Client: A glutamate on one of the target's helices meets both chains of my antibody Fv. The target is a DUF1450 domain-containing protein from Thermococcus.

Target: MEAKVCKFCAGERLDEVVNVLREAGYEVSVEGCIGLCAKYDCGRINVIAGEAEISASGMEELITHLKAMGVGR

Starting Fv: VH: QVQLVQSGAEVKKPGASVKVSCKASGYTFTNSFIHWVRQAPGQGLEWMGWILPRYDFTNYAQKVQGRVTMTADTSTSTAYMDLRSLRSDDTAVYYCARLPYGSEDHVWGQGTTVTVSS VL: DIVMTQTPLSLSVTPGQPASISCKSSQSLLDSYGYNLLYWYLQKPGQPPQLLIYEASNRASGVPDRFSGSGSGTDFTLKISRVEAEDVGIYYCMQMRSVPRTFGQGTKVEIK

The predicted pose of the binder on its target:
């Protein structure tokens, strides 16, 4: 299952986001633009995980989204 | 130097619970996944799950889901694996391990033998 | 789950002779960056596993150069160019391409 991470949106949190997604079993791609910042603020963590769009204010919200998708608990 | 030190051997009866501890040193405990892996006598290695301590974020293997709880105490840098409703086929050596993605820095605890017998 | 199949399950080797262990996965272990997420461990009697090879072909620090890993996708090989007495134990391959993490059945290597 693939995940795309917007590096500009993630900013200094990028490494932590990538690590969590990889350990959760995603094949992670770090990209400059994934088309989400027009829909969500660039100041958020913006990720496409599989077919799901995730926009999170921080790591806790990202993990909450992953849990809701059945990725960990 | 990175080190994982586990609690001592346990002998339990069917239906009981066991809680194995794994104390970490030499790295940033909160930001690193701790994996739990077990090995039945004469058998191969079986992954049981992981925890990311900072966010209390866990993932359990389906075979043990519902019977296992993995926790961490960040103030003591200690991870715990609690396995309930024990049965004889839970007899195994239980390992905690740090297995970072894309790195050679894999570290295993010494193992904790859990024997379940009537 | 990705099934990991090792062959042979047991290997008896004359000291100084080569040994070869195969590991096959039910799905490709190759990620989008071109890395094969395949790891080789040696478990010596009474010890936890110790890492030999990471990402299919990279020797871990402190591992002798007689150990080498190769392969890509679904087919992987661990070779020991000259088996020594300290190499006795059970060798496991492990994949980190997906969750759950899975191991091969193990290959017991002993000296003849």
């Amino acid at each position: 299952m693939e995940a795309k991470v917007c590096k500009f949106c993630a900013g200094e949190r990028l490494d932590e986001v990538v690590n969590v997604l990889r350990e959760a079993g995603y094949e992670v791609s770090v990209e400059g633009c994934i088309g989400l910042c027009a829909k969500y603020d660039c100041g958020r963590i913006n990720v496409i995980a599989g077919e799901a769009e995730i926009s999170a204010s921080g790591m806790e919200e990202l993990i909450t989204h992953l849990k809701a998708m059945g990725v960990g608990r | 130097q990175v080190q994982l030190v586990q609690s001592g051997a346990e002998v339990k009866k069917p239906g009981a619970s066991v809680k194995v501890s794994c104390k970490a040193s030499g790295y940033t405990f909160t930001n690193s996944f701790i994996h739990w892996v077990r090995q039945a006598p004469g058998q191969g290695l079986e992954w049981m799950g992981w925890i990311l301590p900072r966010y209390d974020f866990t993932n359990y293997a389906q075979k043990v889901q519902g019977r296992v709880t993995m926790t961490a105490d960040t103030s003591t840098s200690t991870a715990y694996m609690d396995l309930r409703s024990l049965r004889s086929d839970d007899t195994a050596v239980y390992y905690c391990a740090r297995l970072p993605y894309g790195s050679e820095d894999h570290v295993w605890g010494q193992g904790t033998t859990v024997t379940v017998s009537s | 789950d990705i099934v990991m199949t090792q062959t042979p399950l047991s290997l008896s080797v004359t000291p100084g002779q080569p040994a070869s262990i195969s590991c096959k996965s039910s799905q490709s272990l190759l990620d989008s960056y071109g890395y094969n997420l395949l790891y080789w461990y040696l478990q010596k009697p009474g010890q936890p596993p110790q890492l030999l090879i990471y990402e299919a072909s990279n020797r871990a620090s402190g591992v002798p150069d007689r150990f080498s890993g190769s392969g890509s996708g679904t087919d992987f090989t661990l070779k020991i160019s000259r088996v020594e007495a300290e190499d006795v134990g059970i060798y496991y391959c492990m994949q980190m391409r997906s969750v759950p993490r899975t191991f091969g059945q193990g290959t017991k290597v002993e000296i003849k």

Consultant: That is Glu23. Target residues take no prefix, while H: and L: mark the binder's heavy and light chains, each numbered sequentially. All structures and binding effects here are computed, not measured. Each mutant is compared with the parent, the best design so far.

Client: Does H:P100H reduce affinity for the target?

Consultant: Yes, predicted affinity decreases. H:Pro100 in CDR-H3 has no stable target contact, and the mutant cannot be placed reliably, so contacts don't explain this. Proline's rigidity may help shape the loop.

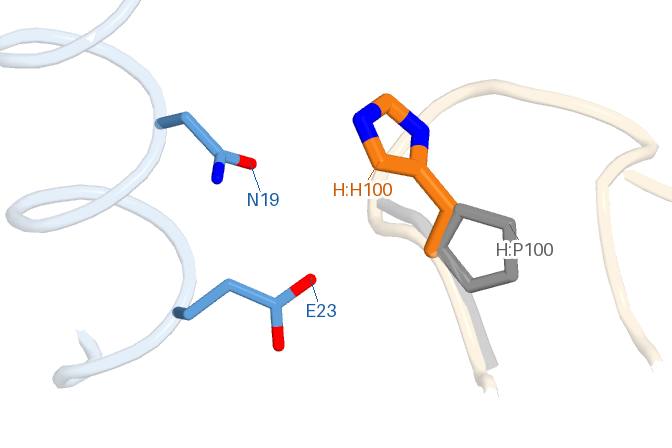
H:P100H near Asn19 and Glu23, with the old side chain gray, the new one orange and target residues blue. Here and below, any dashes link polar atoms that lie close in one sampled model; the discussion ignores those that don't recur across predictions.

Client: Weaker or stronger with H:D56W+L:V99T?

Consultant: Much weaker, by prediction, with no dependable pose. H:Asp56 in CDR-H2 only grazes Lys67 and Arg73, while L:Val99 in CDR-L3 rests on Ala24. Either tryptophan's bulk or threonine's polarity could be responsible.

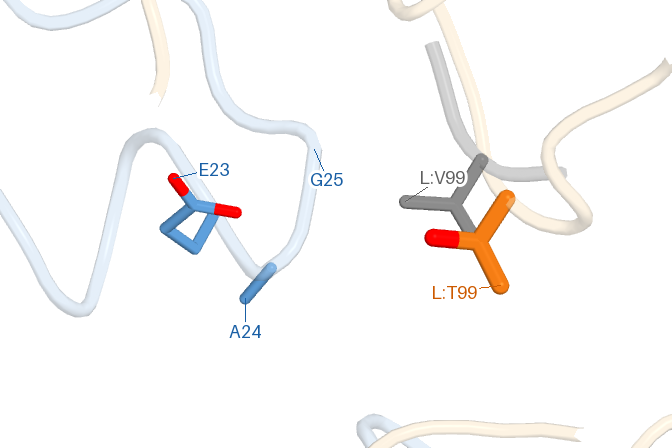
L:V99T with Glu23, Ala24 and Gly25.

Client: Does H:N31K+H:W50Y bind more tightly than the parent?

Consultant: No, far less tightly in the model. H:Asn31 in CDR-H1 makes no lasting contact, but H:Trp50 in CDR-H2 lies against Glu23 and hydrogen-bonds to its backbone. Tyrosine may not reproduce that geometry, though the new contacts are uncertain and the lysine could contribute.

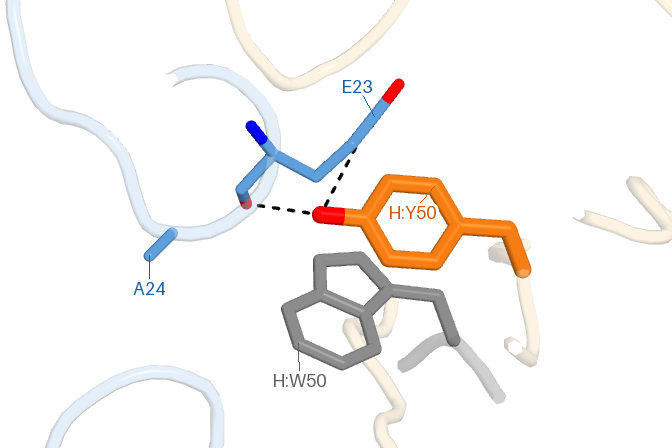
H:W50Y with Glu23 and Ala24.

Client: Does L:Y33F+L:R97L reduce affinity?

Consultant: Yes, computed affinity falls sharply, and no clear pose emerges. L:Tyr33 in CDR-L1 touches Arg22 and hydrogen-bonds to Val30's backbone; L:Arg97 in CDR-L3 forms a salt bridge with Glu27. The mutations remove a hydroxyl and a positive charge together, so their costs cannot be separated.

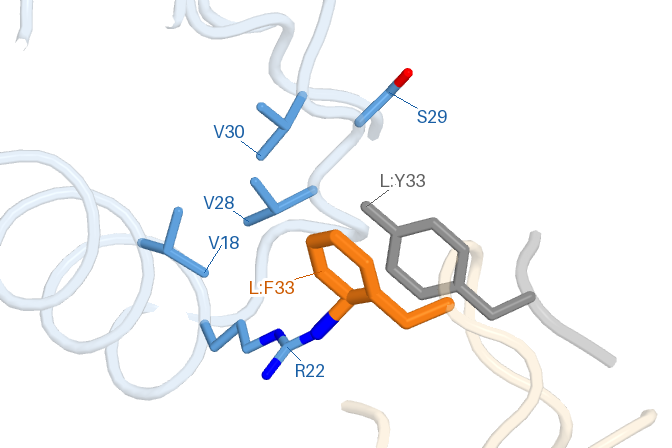
L:Y33F with Arg22, Val28, Ser29 and Val30.

Client: Is the binder weaker or stronger with H:F33E+L:V99W?

Consultant: It is predicted to be far weaker, its placement unresolved. H:Phe33 in CDR-H1 covers Val20 and Glu23, so glutamate there probably loses packing and meets a like charge. Tryptophan may also crowd the spot where L:Val99 meets Ala24.

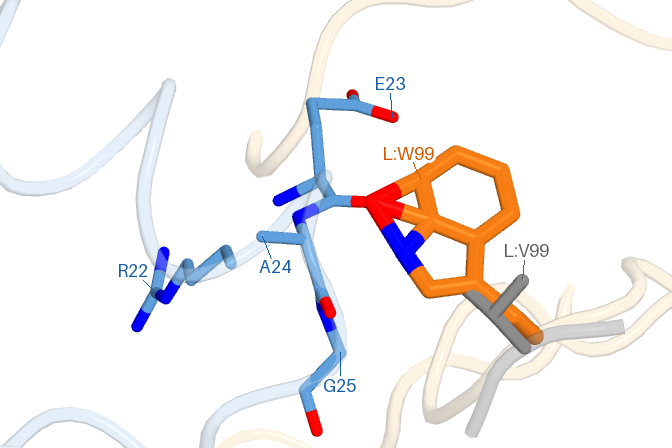
L:V99W with Arg22, Glu23, Ala24 and Gly25.

Client: Does L:Y33F+L:R101N bind more tightly?

Consultant: No, modelled binding is much looser, without a trustworthy pose. Phenylalanine lacks the hydroxyl for bonding to Val30, and neutral asparagine cannot keep the salt bridge from L:Arg101 in CDR-L3 to Glu23. Taking away that glutamate's only salt bridge is a plausible cause.

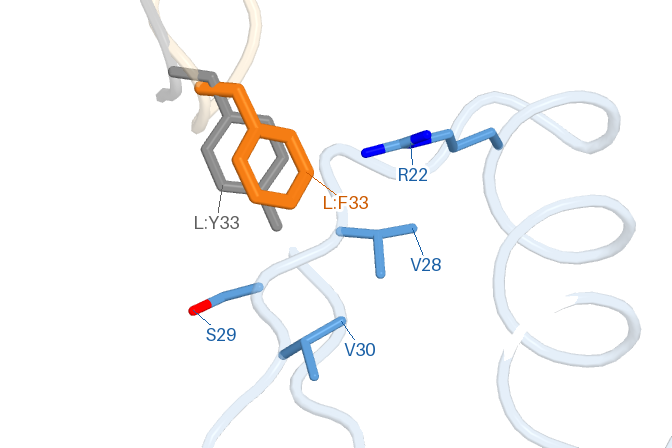
L:Y33F overlaid on the parent's pose, with Arg22, Val28, Ser29 and Val30.

Client: Does L:M96R reduce affinity?

Consultant: No, predicted affinity increases, and this becomes the parent. L:Met96 in CDR-L3 hardly reaches Glu23, whereas arginine forms a salt bridge with it, the likely source of the gain. Elsewhere, H:Tyr101 gains contact with Glu23 and a hydrogen bond to Arg22's backbone, H:Asn59 bonds to Gly72's backbone, and H:Thr58 loses its bonds to Arg73.

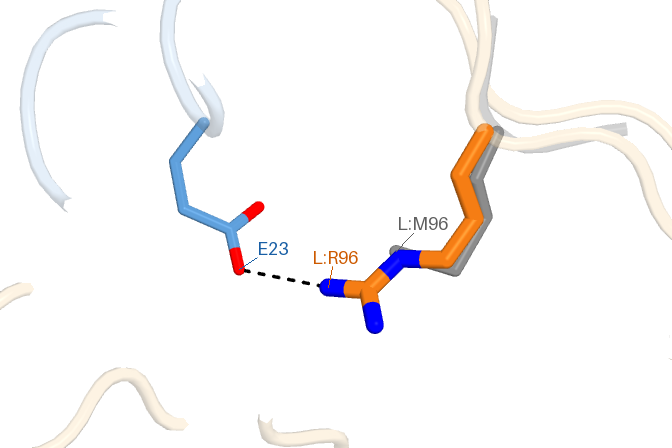
L:M96R with Glu23.

Client: Weaker or stronger with L:R96N+L:R101E?

Consultant: Far weaker in the prediction, with no settled pose. Both arginines pair with Glu23, and L:Arg101 also bonds to the backbone of Arg22 and Glu23. The mutant removes both positive charges and adds a negative one, probably turning attraction into repulsion.

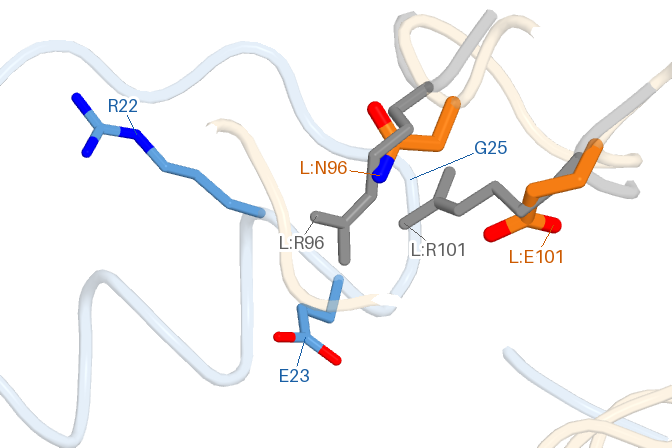
L:R96N+L:R101E with Arg22, Glu23 and Gly25.

Client: Does H:F57D+L:Y33L bind more tightly than the parent?

Consultant: No, it is expected to bind far less tightly, and its contacts are unclear. H:Phe57 in CDR-H2 nestles against Ile63, Lys67 and Val71, a largely nonpolar surface that likely suits aspartate poorly. Leucine also cannot make L:Tyr33's side-chain hydrogen bond to Val30.

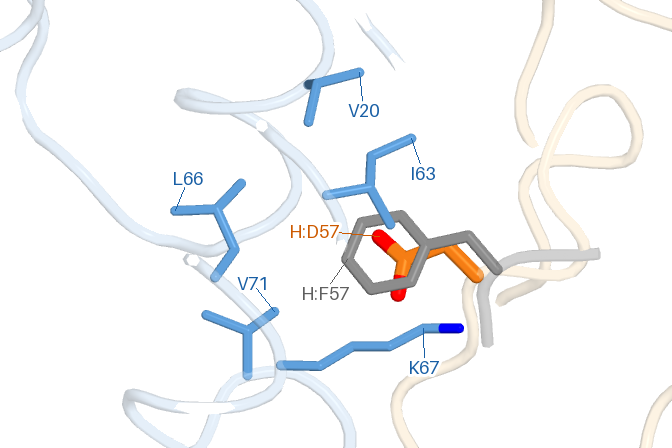
H:F57D overlaid on the parent's pose, with Ile63, Leu66, Lys67 and Val71.

Client: Does H:F33R reduce affinity?

Consultant: Yes, predicted affinity drops steeply, leaving no reliable pose. This lone mutation replaces the ring lying on Val20 and Glu23. Positive charge near Glu23 is apparently not enough: this position seems to need flat, nonpolar packing, consistent with the earlier glutamate mutant.

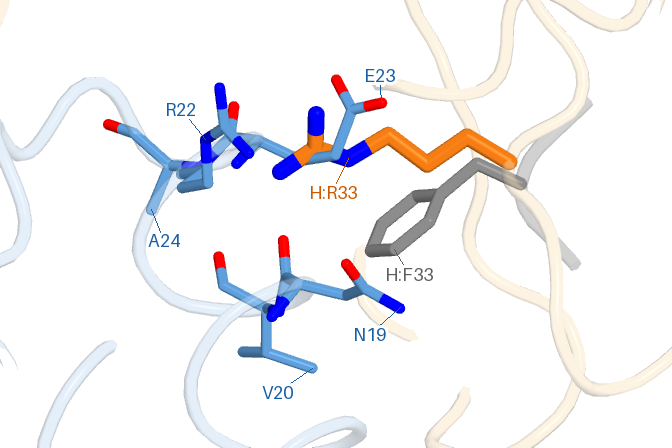
H:F33R overlaid on the parent's pose, with Asn19, Val20 and Glu23.

Client: Weaker or stronger with H:W50Y+H:N59L?

Consultant: Much weaker, as computed, and not confidently placed. H:Trp50 bonds to Glu23's backbone and H:Asn59, also in CDR-H2, to Gly72's; both bonds may be lost. Both mutants carrying H:W50Y fare badly, but neither isolates it.

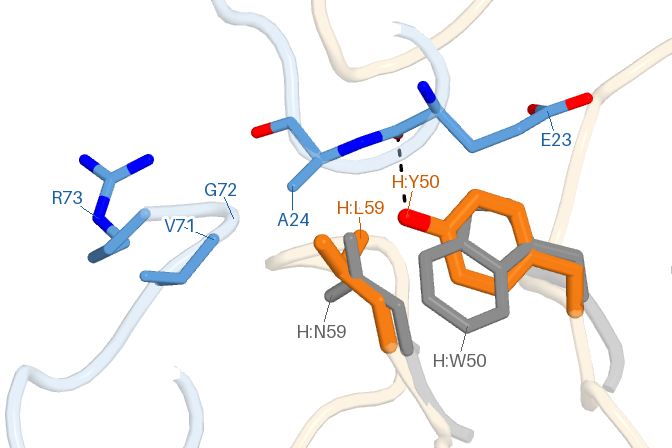
H:W50Y+H:N59L with Glu23, Ala24, Gly72 and Arg73.

Client: Does H:Y55K+L:Y33H bind more tightly?

Consultant: No, far less tightly by prediction, with the pose in doubt. H:Tyr55 in CDR-H2 hydrogen-bonds to Glu16 and lies against it, Met59, Glu60 and Ile63. Lysine complements the acids but probably cannot replace the ring's packing. Histidine may be too short for L:Tyr33's bond to Val30.

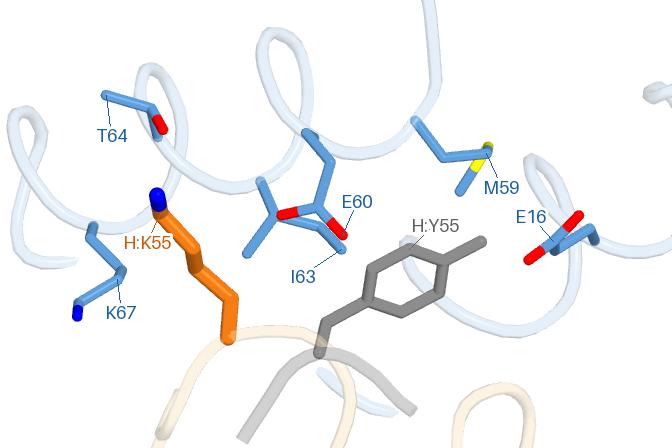
H:Y55K with Glu16, Met59, Glu60 and Ile63.

Client: Does L:S32N+L:Y35I reduce affinity?

Consultant: No, modelled affinity rises, and both CDR-L1 mutations join the parent. L:Ser32 engages only Glu27. Asparagine gives up one hydrogen bond there but adds bonds to Ser29 and Val28's backbone, while H:Asn59 loses its bond to Gly72. The broader hold on this strand may help, though L:Y35I, without steady contact before or after, could act indirectly.

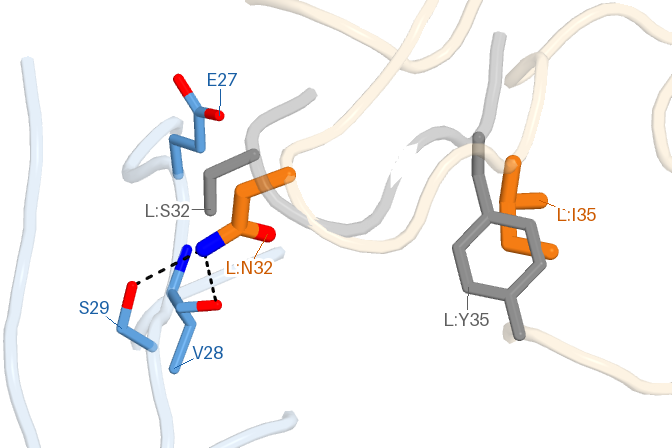
L:S32N+L:Y35I with Glu27, Val28 and Ser29.

Client: Weaker or stronger with L:S98G+L:R101N?

Consultant: Stronger, by prediction, so both carry forward. The contacts don't explain it: neither L:Ser98 nor its replacement holds the target, L:Asn101 loses arginine's bonds to Arg22 and Glu23, H:Tyr101 loses its bond to Arg22, and L:Arg97 stops packing against Glu27. Unlike in the earlier L:R101N mutant, L:Arg96 now pairs with Glu23, perhaps making a second arginine dispensable. Glycine may also relax CDR-L3.

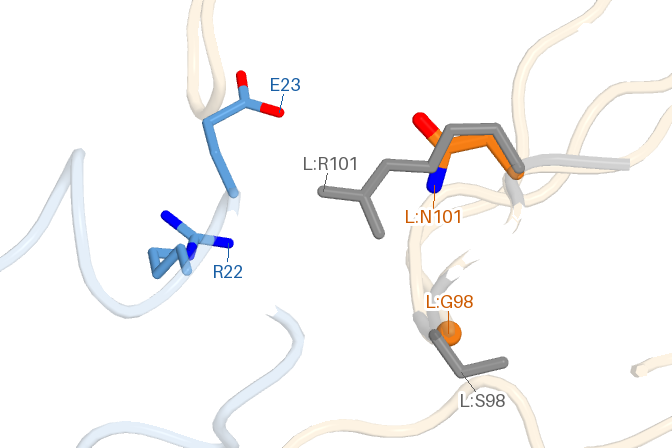
L:S98G+L:R101N with Arg22 and Glu23.

Client: Does H:F57E+L:V99N bind more tightly than the parent?

Consultant: No, computed binding is far weaker, with no convincing pose. H:Phe57 here spans Ile63, Leu66, Lys67, Val71 and Gly72, and L:Val99 touches Gly25. An acid on that greasy patch again looks costly, although the asparagine may share the blame.

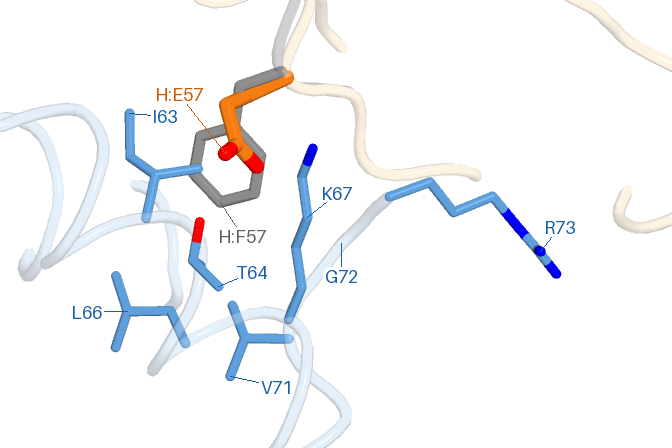
H:F57E overlaid on the parent's pose, with Ile63, Leu66, Lys67 and Val71.

Client: Does L:N32S+L:Y33F reduce affinity?

Consultant: No, predicted affinity seems steady, and the parent stays. Serine keeps the bond to Val28 but loses those to Glu27 and Ser29. Phenylalanine trades the Val30 hydrogen bond for packing against Val28 and Val30. A new salt bridge from L:Asp31 to Arg22 and renewed L:Arg97 packing against Glu27 may compensate. The earlier L:Y33F mutants may therefore have suffered mainly from losing their arginines.

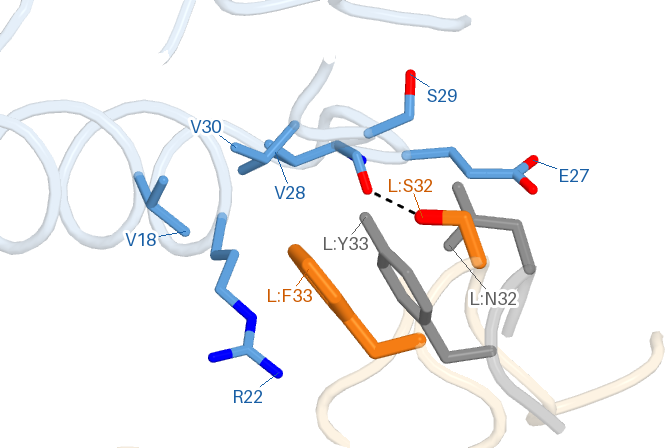
L:N32S+L:Y33F with Arg22, Glu27, Val28, Ser29 and Val30.

Client: Which design is best overall?

Consultant: L:S32N+L:Y35I+L:M96R+L:S98G+L:R101N, predicted to bind far better than the start, with a confidently modelled interface.

Its sequence: VH: QVQLVQSGAEVKKPGASVKVSCKASGYTFTNSFIHWVRQAPGQGLEWMGWILPRYDFTNYAQKVQGRVTMTADTSTSTAYMDLRSLRSDDTAVYYCARLPYGSEDHVWGQGTTVTVSS VL: DIVMTQTPLSLSVTPGQPASISCKSSQSLLDNYGINLLYWYLQKPGQPPQLLIYEASNRASGVPDRFSGSGSGTDFTLKISRVEAEDVGIYYCMQRRGVPNTFGQGTKVEIK

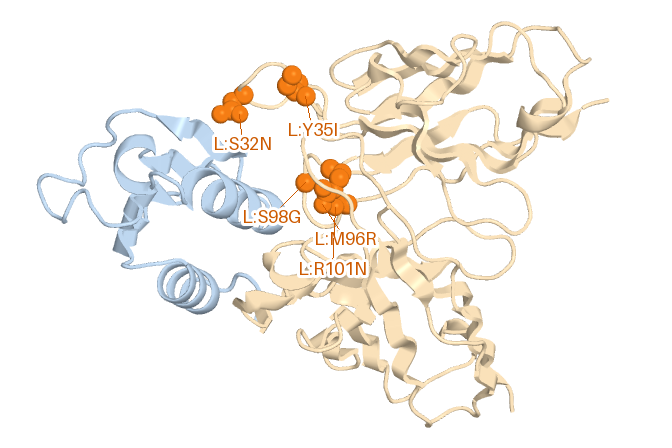
The final complex, target pale blue and binder pale orange, with side chains that differ from the start as orange spheres.

Client: What does this target want from a binder?

Consultant: The predictions favor positive partners for Glu23 and Glu27, here L:Arg96 and L:Arg97, alongside aromatic packing: H:Phe33 and H:Trp50 around Glu23, H:Tyr55 by Glu16, and H:Phe57 on the patch around Ile63 and Val71. Along the strand from Glu27 to Val30, L:Asn32 with L:Tyr33 does about as well as serine with phenylalanine. Though most evidence comes from paired mutations, the predictions argue against swapping those heavy-chain rings for charged side chains, putting an acid beside Glu23, or leaving Glu23 or Glu27 without a salt bridge.